# Reviewing a helical minibinder for a Bacteroidales pyrophosphokinase

A tryptophan in a loop, with several prolines nearby, marks this site on 2-amino-4-hydroxy-6-hydroxymethyldihydropteridine pyrophosphokinase from Bacteroidales. All structures and outcomes here are computed predictions, and none has been tested in the laboratory.

Target sequence: MIPEPQPVRVYLILGSNMGNRRRNLSTAVSLLVTQLAPWLFSDVRESEVLETEPWGMAPGSEPFLNQAISFETTVPPEPLLEVCKWVEQKLGRIAHEPEYDSEGRRIYRPRTIDIDIVLYGDRHVDTPALKIPHPQIEERDYAKRLLKQILY

Starting binder, 63 residues: QSEEVKRLMKELRRIFIKITQVWERMEASKDPEEKKRDQAELDALVKEWRKVREKFEEALAAQ

The binder's first helix lays L12, F16 and I19 across a hydrophobic surface formed by the target's W39, V75, P76 and P79, and makes salt bridges to the target's E4 and R123. Its second helix sets W49 against the target's P79, E82 and V83. Each mutant is made from the current lead, initially this design, and compared with it. Mutations always refer to the binder.

## 1. R13Y

R13, in helix 1, lies against the target's E4 and forms a salt bridge with it. With tyrosine here, predicted binding is reduced. The mutant cannot be placed reliably, perhaps because a neutral ring cannot replace the charge pairing.

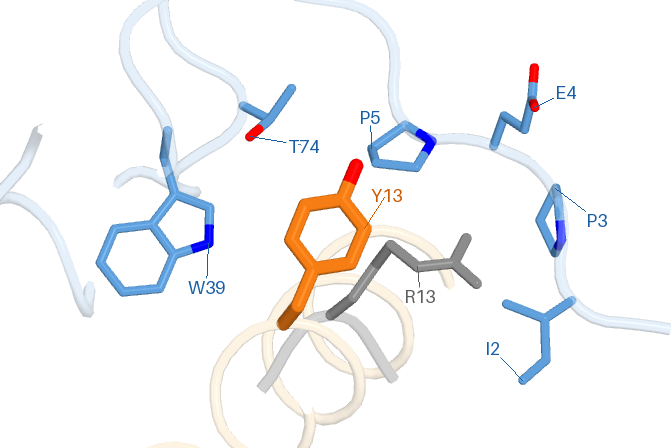
R13Y, with the old side chain in gray, the new one in orange, and target residues including E4, P5 and W39 in blue. In every panel, a dashed line is a polar contact in that particular model; the discussion ignores those that don't recur across predictions.

## 2. R53K

R53, in helix 2, only grazes the target's Q35 and W86. Lysine leaves predicted binding essentially unchanged and is not kept. It gains a hydrogen bond to Q35, but exchanging one flexible cation for another seems to matter little.

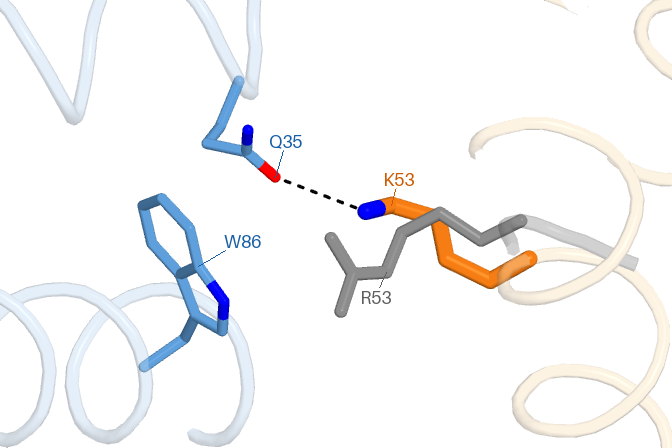
R53K beside the target's Q35 and W86.

## 3. I19V

In helix 1, I19 rests on the target's P76 and P79. Shortening it to valine reduces predicted binding. No dependable pose emerges, and the smaller side chain may fall short of the proline rings.

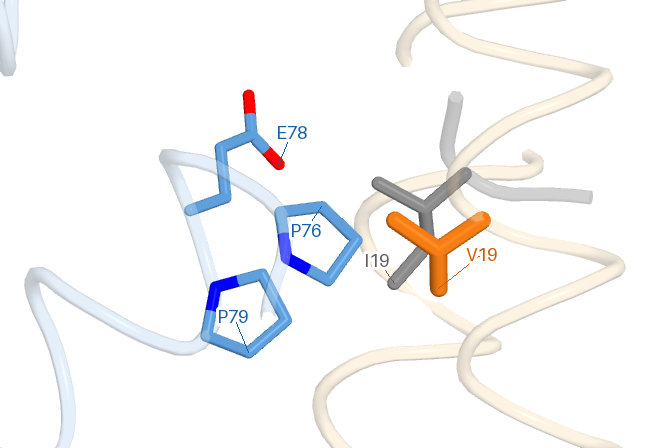
I19V with the target's P76, E78 and P79.

## 4. F16P

F16 sits midway along helix 1, touching the target's W39, V75, P76 and P79. Predicted binding is reduced, and the binder's placement becomes uncertain. Proline removes the aromatic ring and probably distorts the helix as well.

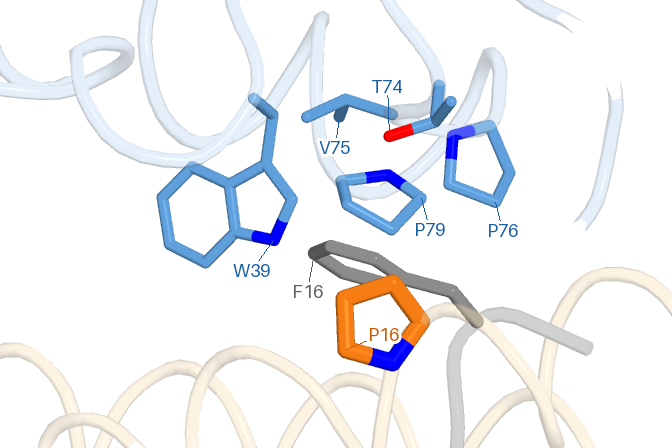
F16P among the target's W39, V75, P76 and P79.

## 5. R53F

Phenylalanine replaces the arginine that skims the target's Q35 and W86. Predicted binding is greatly improved, and this mutant becomes the current lead. F53 nestles against the target's Q35, V83 and W86, while the binder's W23 and V46 gain contact with the target's E78. The largely nonpolar patch around V83 and W86 likely suits a flat ring better than a charged chain.

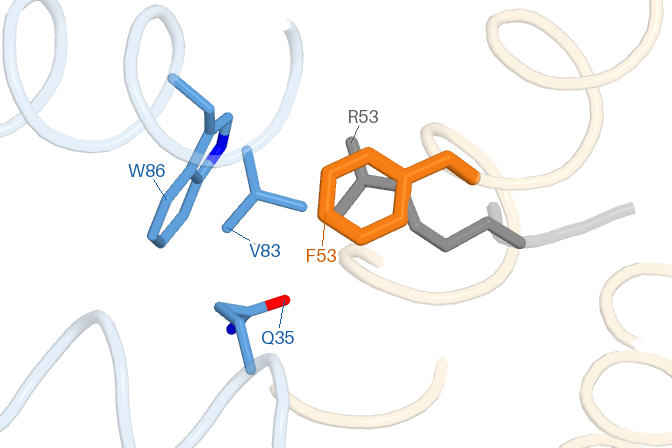
R53F with the target's Q35, V83 and W86.

## 6. W23Y

W23, in helix 1, touches the target's P77, E78, R123 and V125 and hydrogen bonds to E78. Tyrosine reduces predicted binding. It keeps P77 and V125 and bonds to the E78 backbone, but loses R123. Elsewhere, the binder's Q39 reaches the target's P128, and F53 trades the target's Q35 and V83 for W39. The smaller ring may let the whole binder shift.

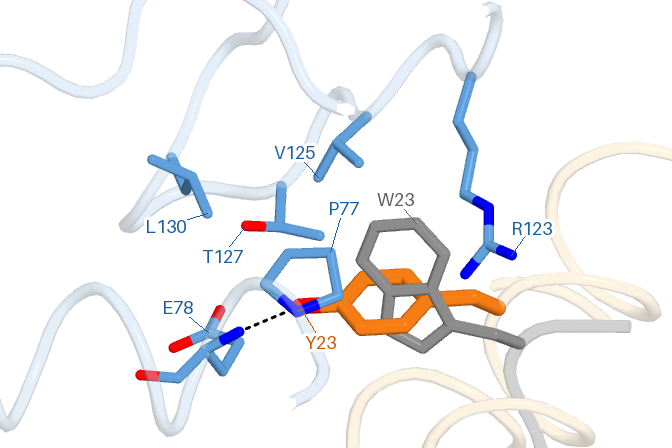
W23Y near the target's P77, E78, R123 and V125.

## 7. E57M

E57, in helix 2, leans on the target's W86 and hydrogen bonds to it. Predicted binding is sharply reduced, with no reliable placement. Methionine is a poor acceptor, so losing the bond to the indole NH is a plausible cause.

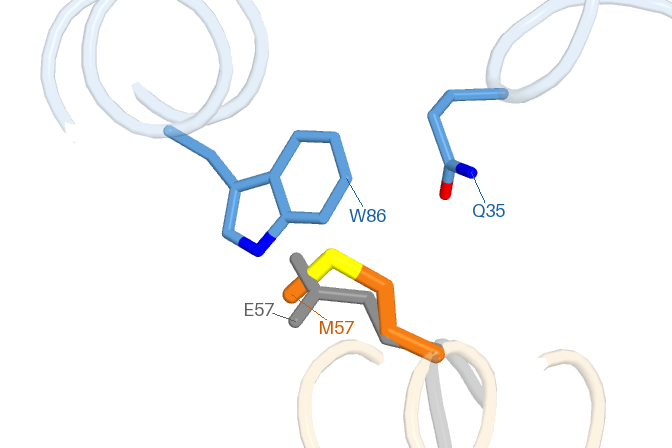
E57M beside the target's Q35 and W86.

## 8. E27D

Near the end of helix 1, E27 forms a salt bridge with the target's R123. Aspartate greatly reduces predicted binding and leaves the pose unresolved. The charge is the same, so the shorter reach may be responsible, along with aspartate's weaker preference for helices.

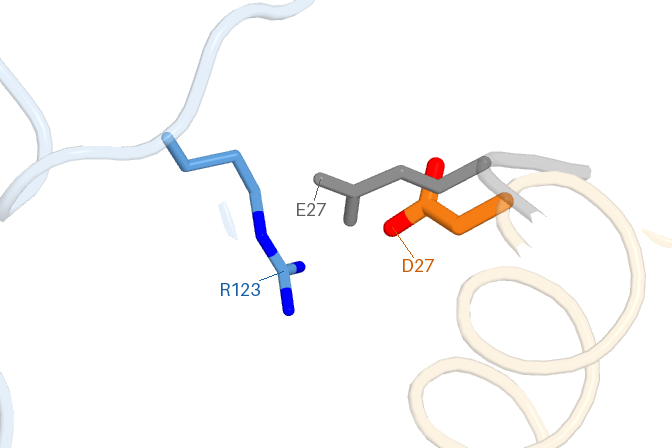
E27D and the target's R123.

## 9. R13A+I19V+W23K

Along helix 1, R13 pairs with the target's E4, I19 covers its P76 and P79, and W23 meets its P77, E78, R123 and V125. Together the mutations strongly reduce predicted binding, and no trustworthy complex results. Removing a salt bridge and hydrophobic bulk at once is probably costly. I19V is unfavorable alone, but the shares here cannot be separated.

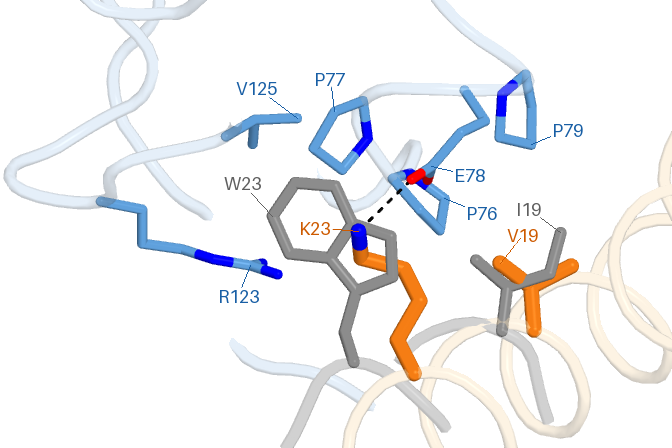
W23K and I19V with the target's P76, P77, P79 and R123.

## 10. F53W

F53 lies against the target's Q35, V83 and W86. Predicted binding is greatly reduced by tryptophan. The new ring still touches Q35 and V83 but loses W86, suggesting that it is too bulky to sit as phenylalanine does.

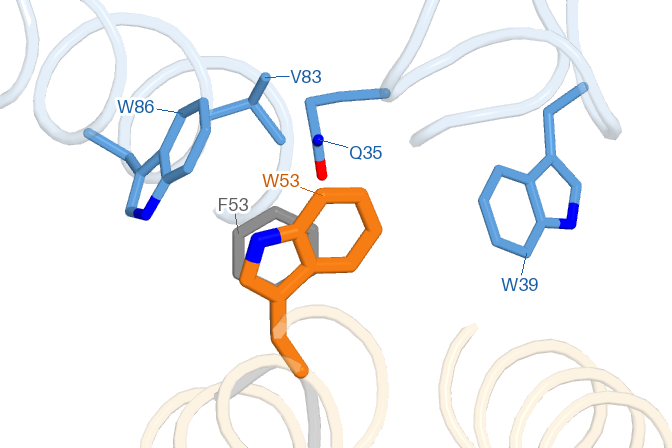
F53W among the target's Q35, W39, V83 and W86.

## 11. I17L+W23M+L42S

I17 touches the target's I2, W23 spans its P77, E78, R123 and V125, and L42 reaches its E78 from helix 2. The combination shows much reduced predicted binding and no settled pose. Lost hydrophobic surface may be the reason, though no single mutation can be blamed.

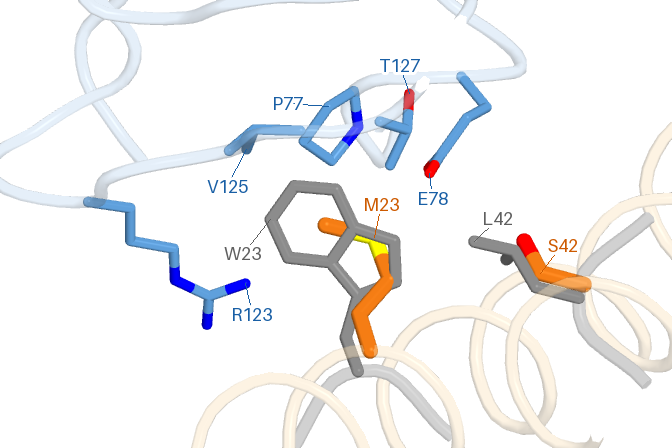
W23M and L42S near the target's P77, E78, R123 and V125.

## 12. W49F

W49, in helix 2, covers the target's P79, E82 and V83. Phenylalanine greatly improves predicted binding and joins the current lead. F49 keeps P79 and E82 but gives up V83, and the binder's R50 now lies against E82. A smaller ring may let the helix seat better, although these modest contact changes hardly explain so large a gain.

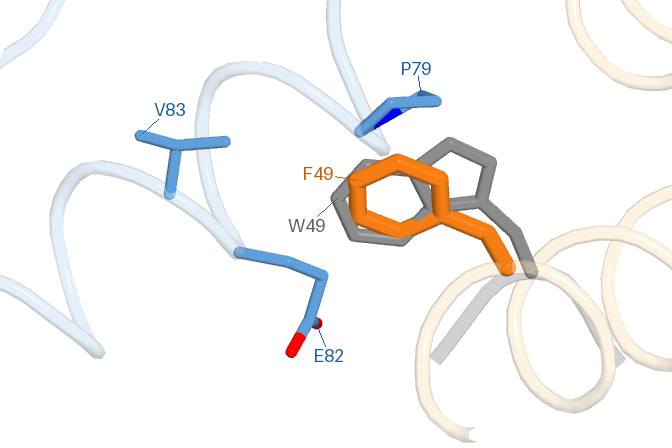
W49F with the target's P79, E82 and V83.

## 13. F16Q+V46I+L60M

F16 contacts the target's W39, V75, P76 and P79. In helix 2, V46 meets the target's E78 and E82, and L60 brushes its T34 and Q35. Predicted binding is heavily reduced. Q16 retains only V75 and P76, I46 keeps the same partners, and M60 makes no lasting contact. The binder's I17, L42 and R50 also lose packing. A polar residue on the hydrophobic center is the likeliest cause, but it is not tested alone.

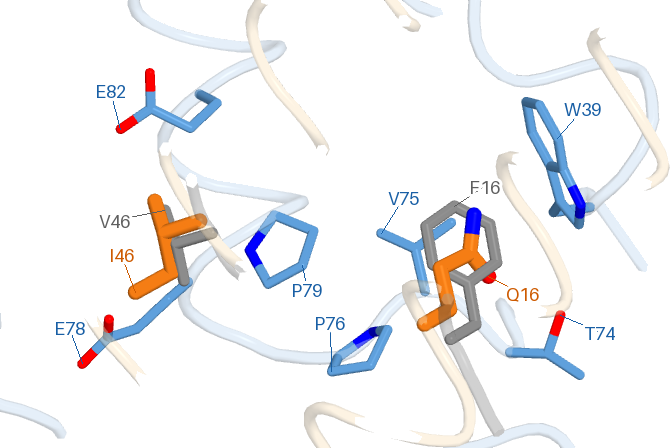
F16Q and V46I with the target's W39, V75, P76, E78 and E82.

## 14. L42M

L42 rests against the target's E78. With methionine, predicted binding is about unchanged, so the current lead keeps leucine. M42 makes the same contact, suggesting that either nonpolar chain serves.

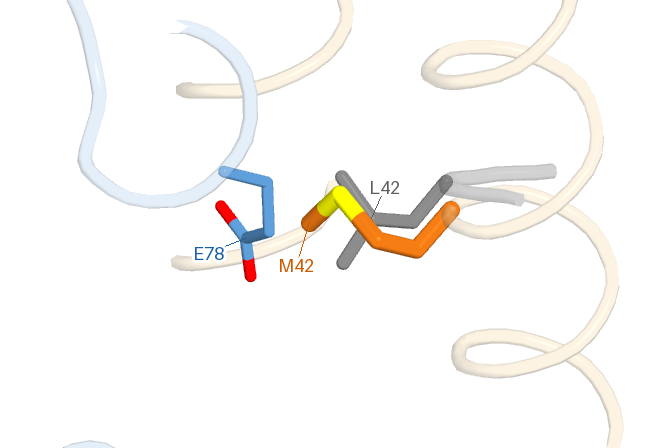
L42M beside the target's E78.

## 15. M9A+R14Q+F56Y

In helix 1, M9 touches the target's P38 and R14 has no regular partner, while F56 meets the target's W39 from helix 2. Predicted binding is improved, and all three mutations are carried forward. A9 now touches W39, and Q14 stays out of the interface. Y56 keeps W39, lies against the target's Q35 and hydrogen bonds to its backbone. The added hydroxyl is an appealing explanation, though the other mutations may contribute.

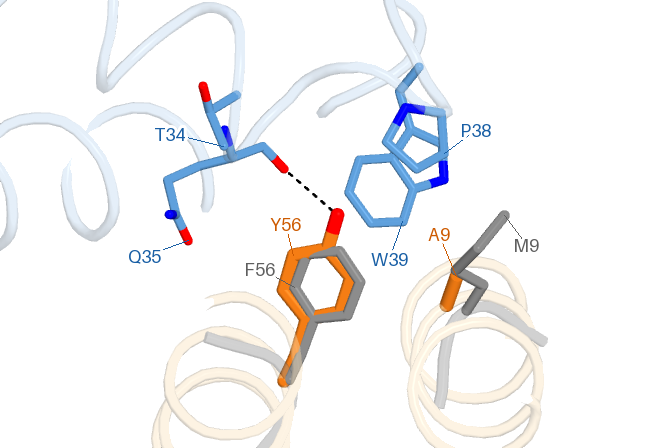
F56Y and M9A with the target's T34, Q35, P38 and W39.

## 16. A9E+E27L+F53L

A9 touches the target's W39, E27 pairs with its R123, and F53 sits on its Q35, V83 and W86. This set reduces predicted binding by a wide margin. E9 reaches the target's P38 and W39, but L27 loses the salt bridge and L53 merely grazes V83. The binder's Y56 and L60 also let go of Q35. Loosening both ends of the interface probably accounts for the result.

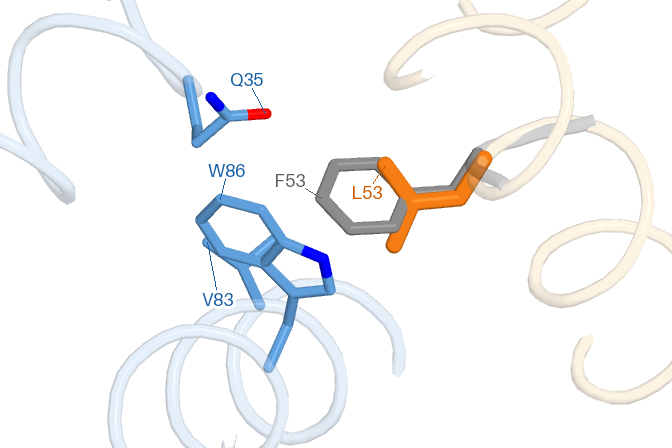
F53L with the target's Q35, V83 and W86.

## 17. E3P+I19H+T20E

In helix 1, E3 makes no consistent contact, I19 covers the target's P76 and P79, and T20 touches its P5. The trio improves predicted binding and becomes the current lead. The binder's P3 remains outside the interface. H19 keeps both proline contacts and hydrogen bonds to the target's E78, while E20 rests on P76 and forms a salt bridge with the target's R123. Meanwhile the binder's W23 releases E78, and E27 releases R123. Positions 19 and 20 may be better placed for these polar interactions, but no mutation is isolated.

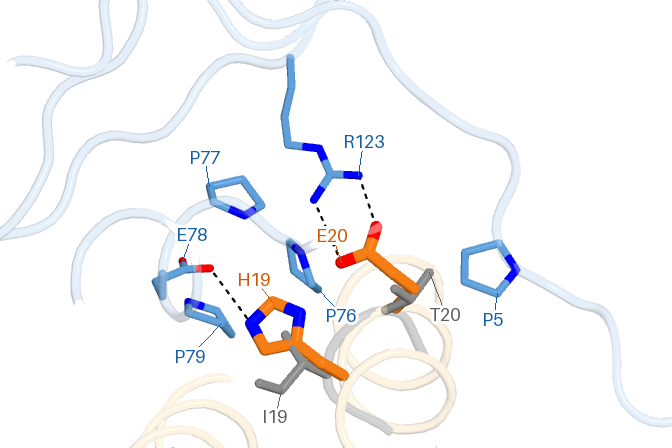
I19H and T20E with the target's P5, P76, E78, P79 and R123.

## 18. R13M+E20V+F53E

R13 pairs with the target's E4, E20 engages its P76 and R123, and F53 covers its Q35, V83 and W86. Predicted binding is greatly reduced, and the binder adopts a different pose. M13 lands on the target's E78, P79 and E82, V20 on its W86, and E53 on its P5 and T74. Removing salt bridges while putting a charge on a hydrophobic anchor likely undoes the earlier arrangement.

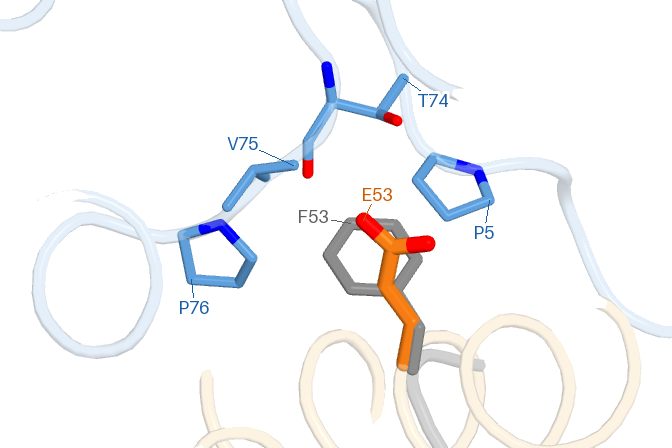
F53E, with the old binder laid onto the new pose, near the target's P5, T74, V75 and P76.

## What this target wants

The best design is mutant 17, which carries E3P+M9A+R14Q+I19H+T20E+W49F+R53F+F56Y. Its predicted binding is greatly improved over the start, and its interface is modelled with confidence.

Final binder: QSPEVKRLAKELRQIFIKHEQVWERMEASKDPEEKKRDQAELDALVKEFRKVFEKYEEALAAQ

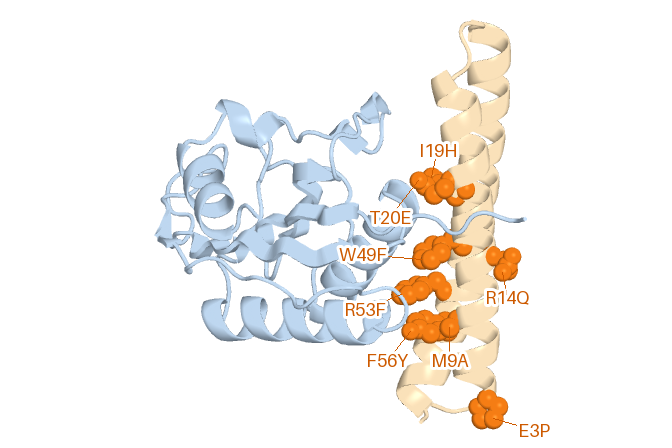
The final complex, with the target in pale blue, the binder in pale orange, and side chains that differ from the start as orange spheres.

The predictions favor an aromatic core of carefully matched size. The binder's F16 spans the target's W39, V75, P76 and P79, F49 covers its P79, E82 and V83, and F53 fits its Q35, V83 and W86. The clearest gains come from phenylalanine at 49 and 53, and tryptophan does much worse at both. At 23, however, tryptophan is preferred to tyrosine.

Around that core, the predictions favor polar groups that reach their partners: R13 for the target's E4, a glutamate at 20 or 27 for its R123, and E57 beside its W86. H19 and Y56 combine packing with hydrogen bonds, though each is supported only by a combined mutant. Position 42 accepts leucine or methionine.

The modelled results argue against shortening the side chain at 19 or 27, placing proline at 16, removing the charge at 13 or 57, and offering a charged residue to the nonpolar patch opposite 53.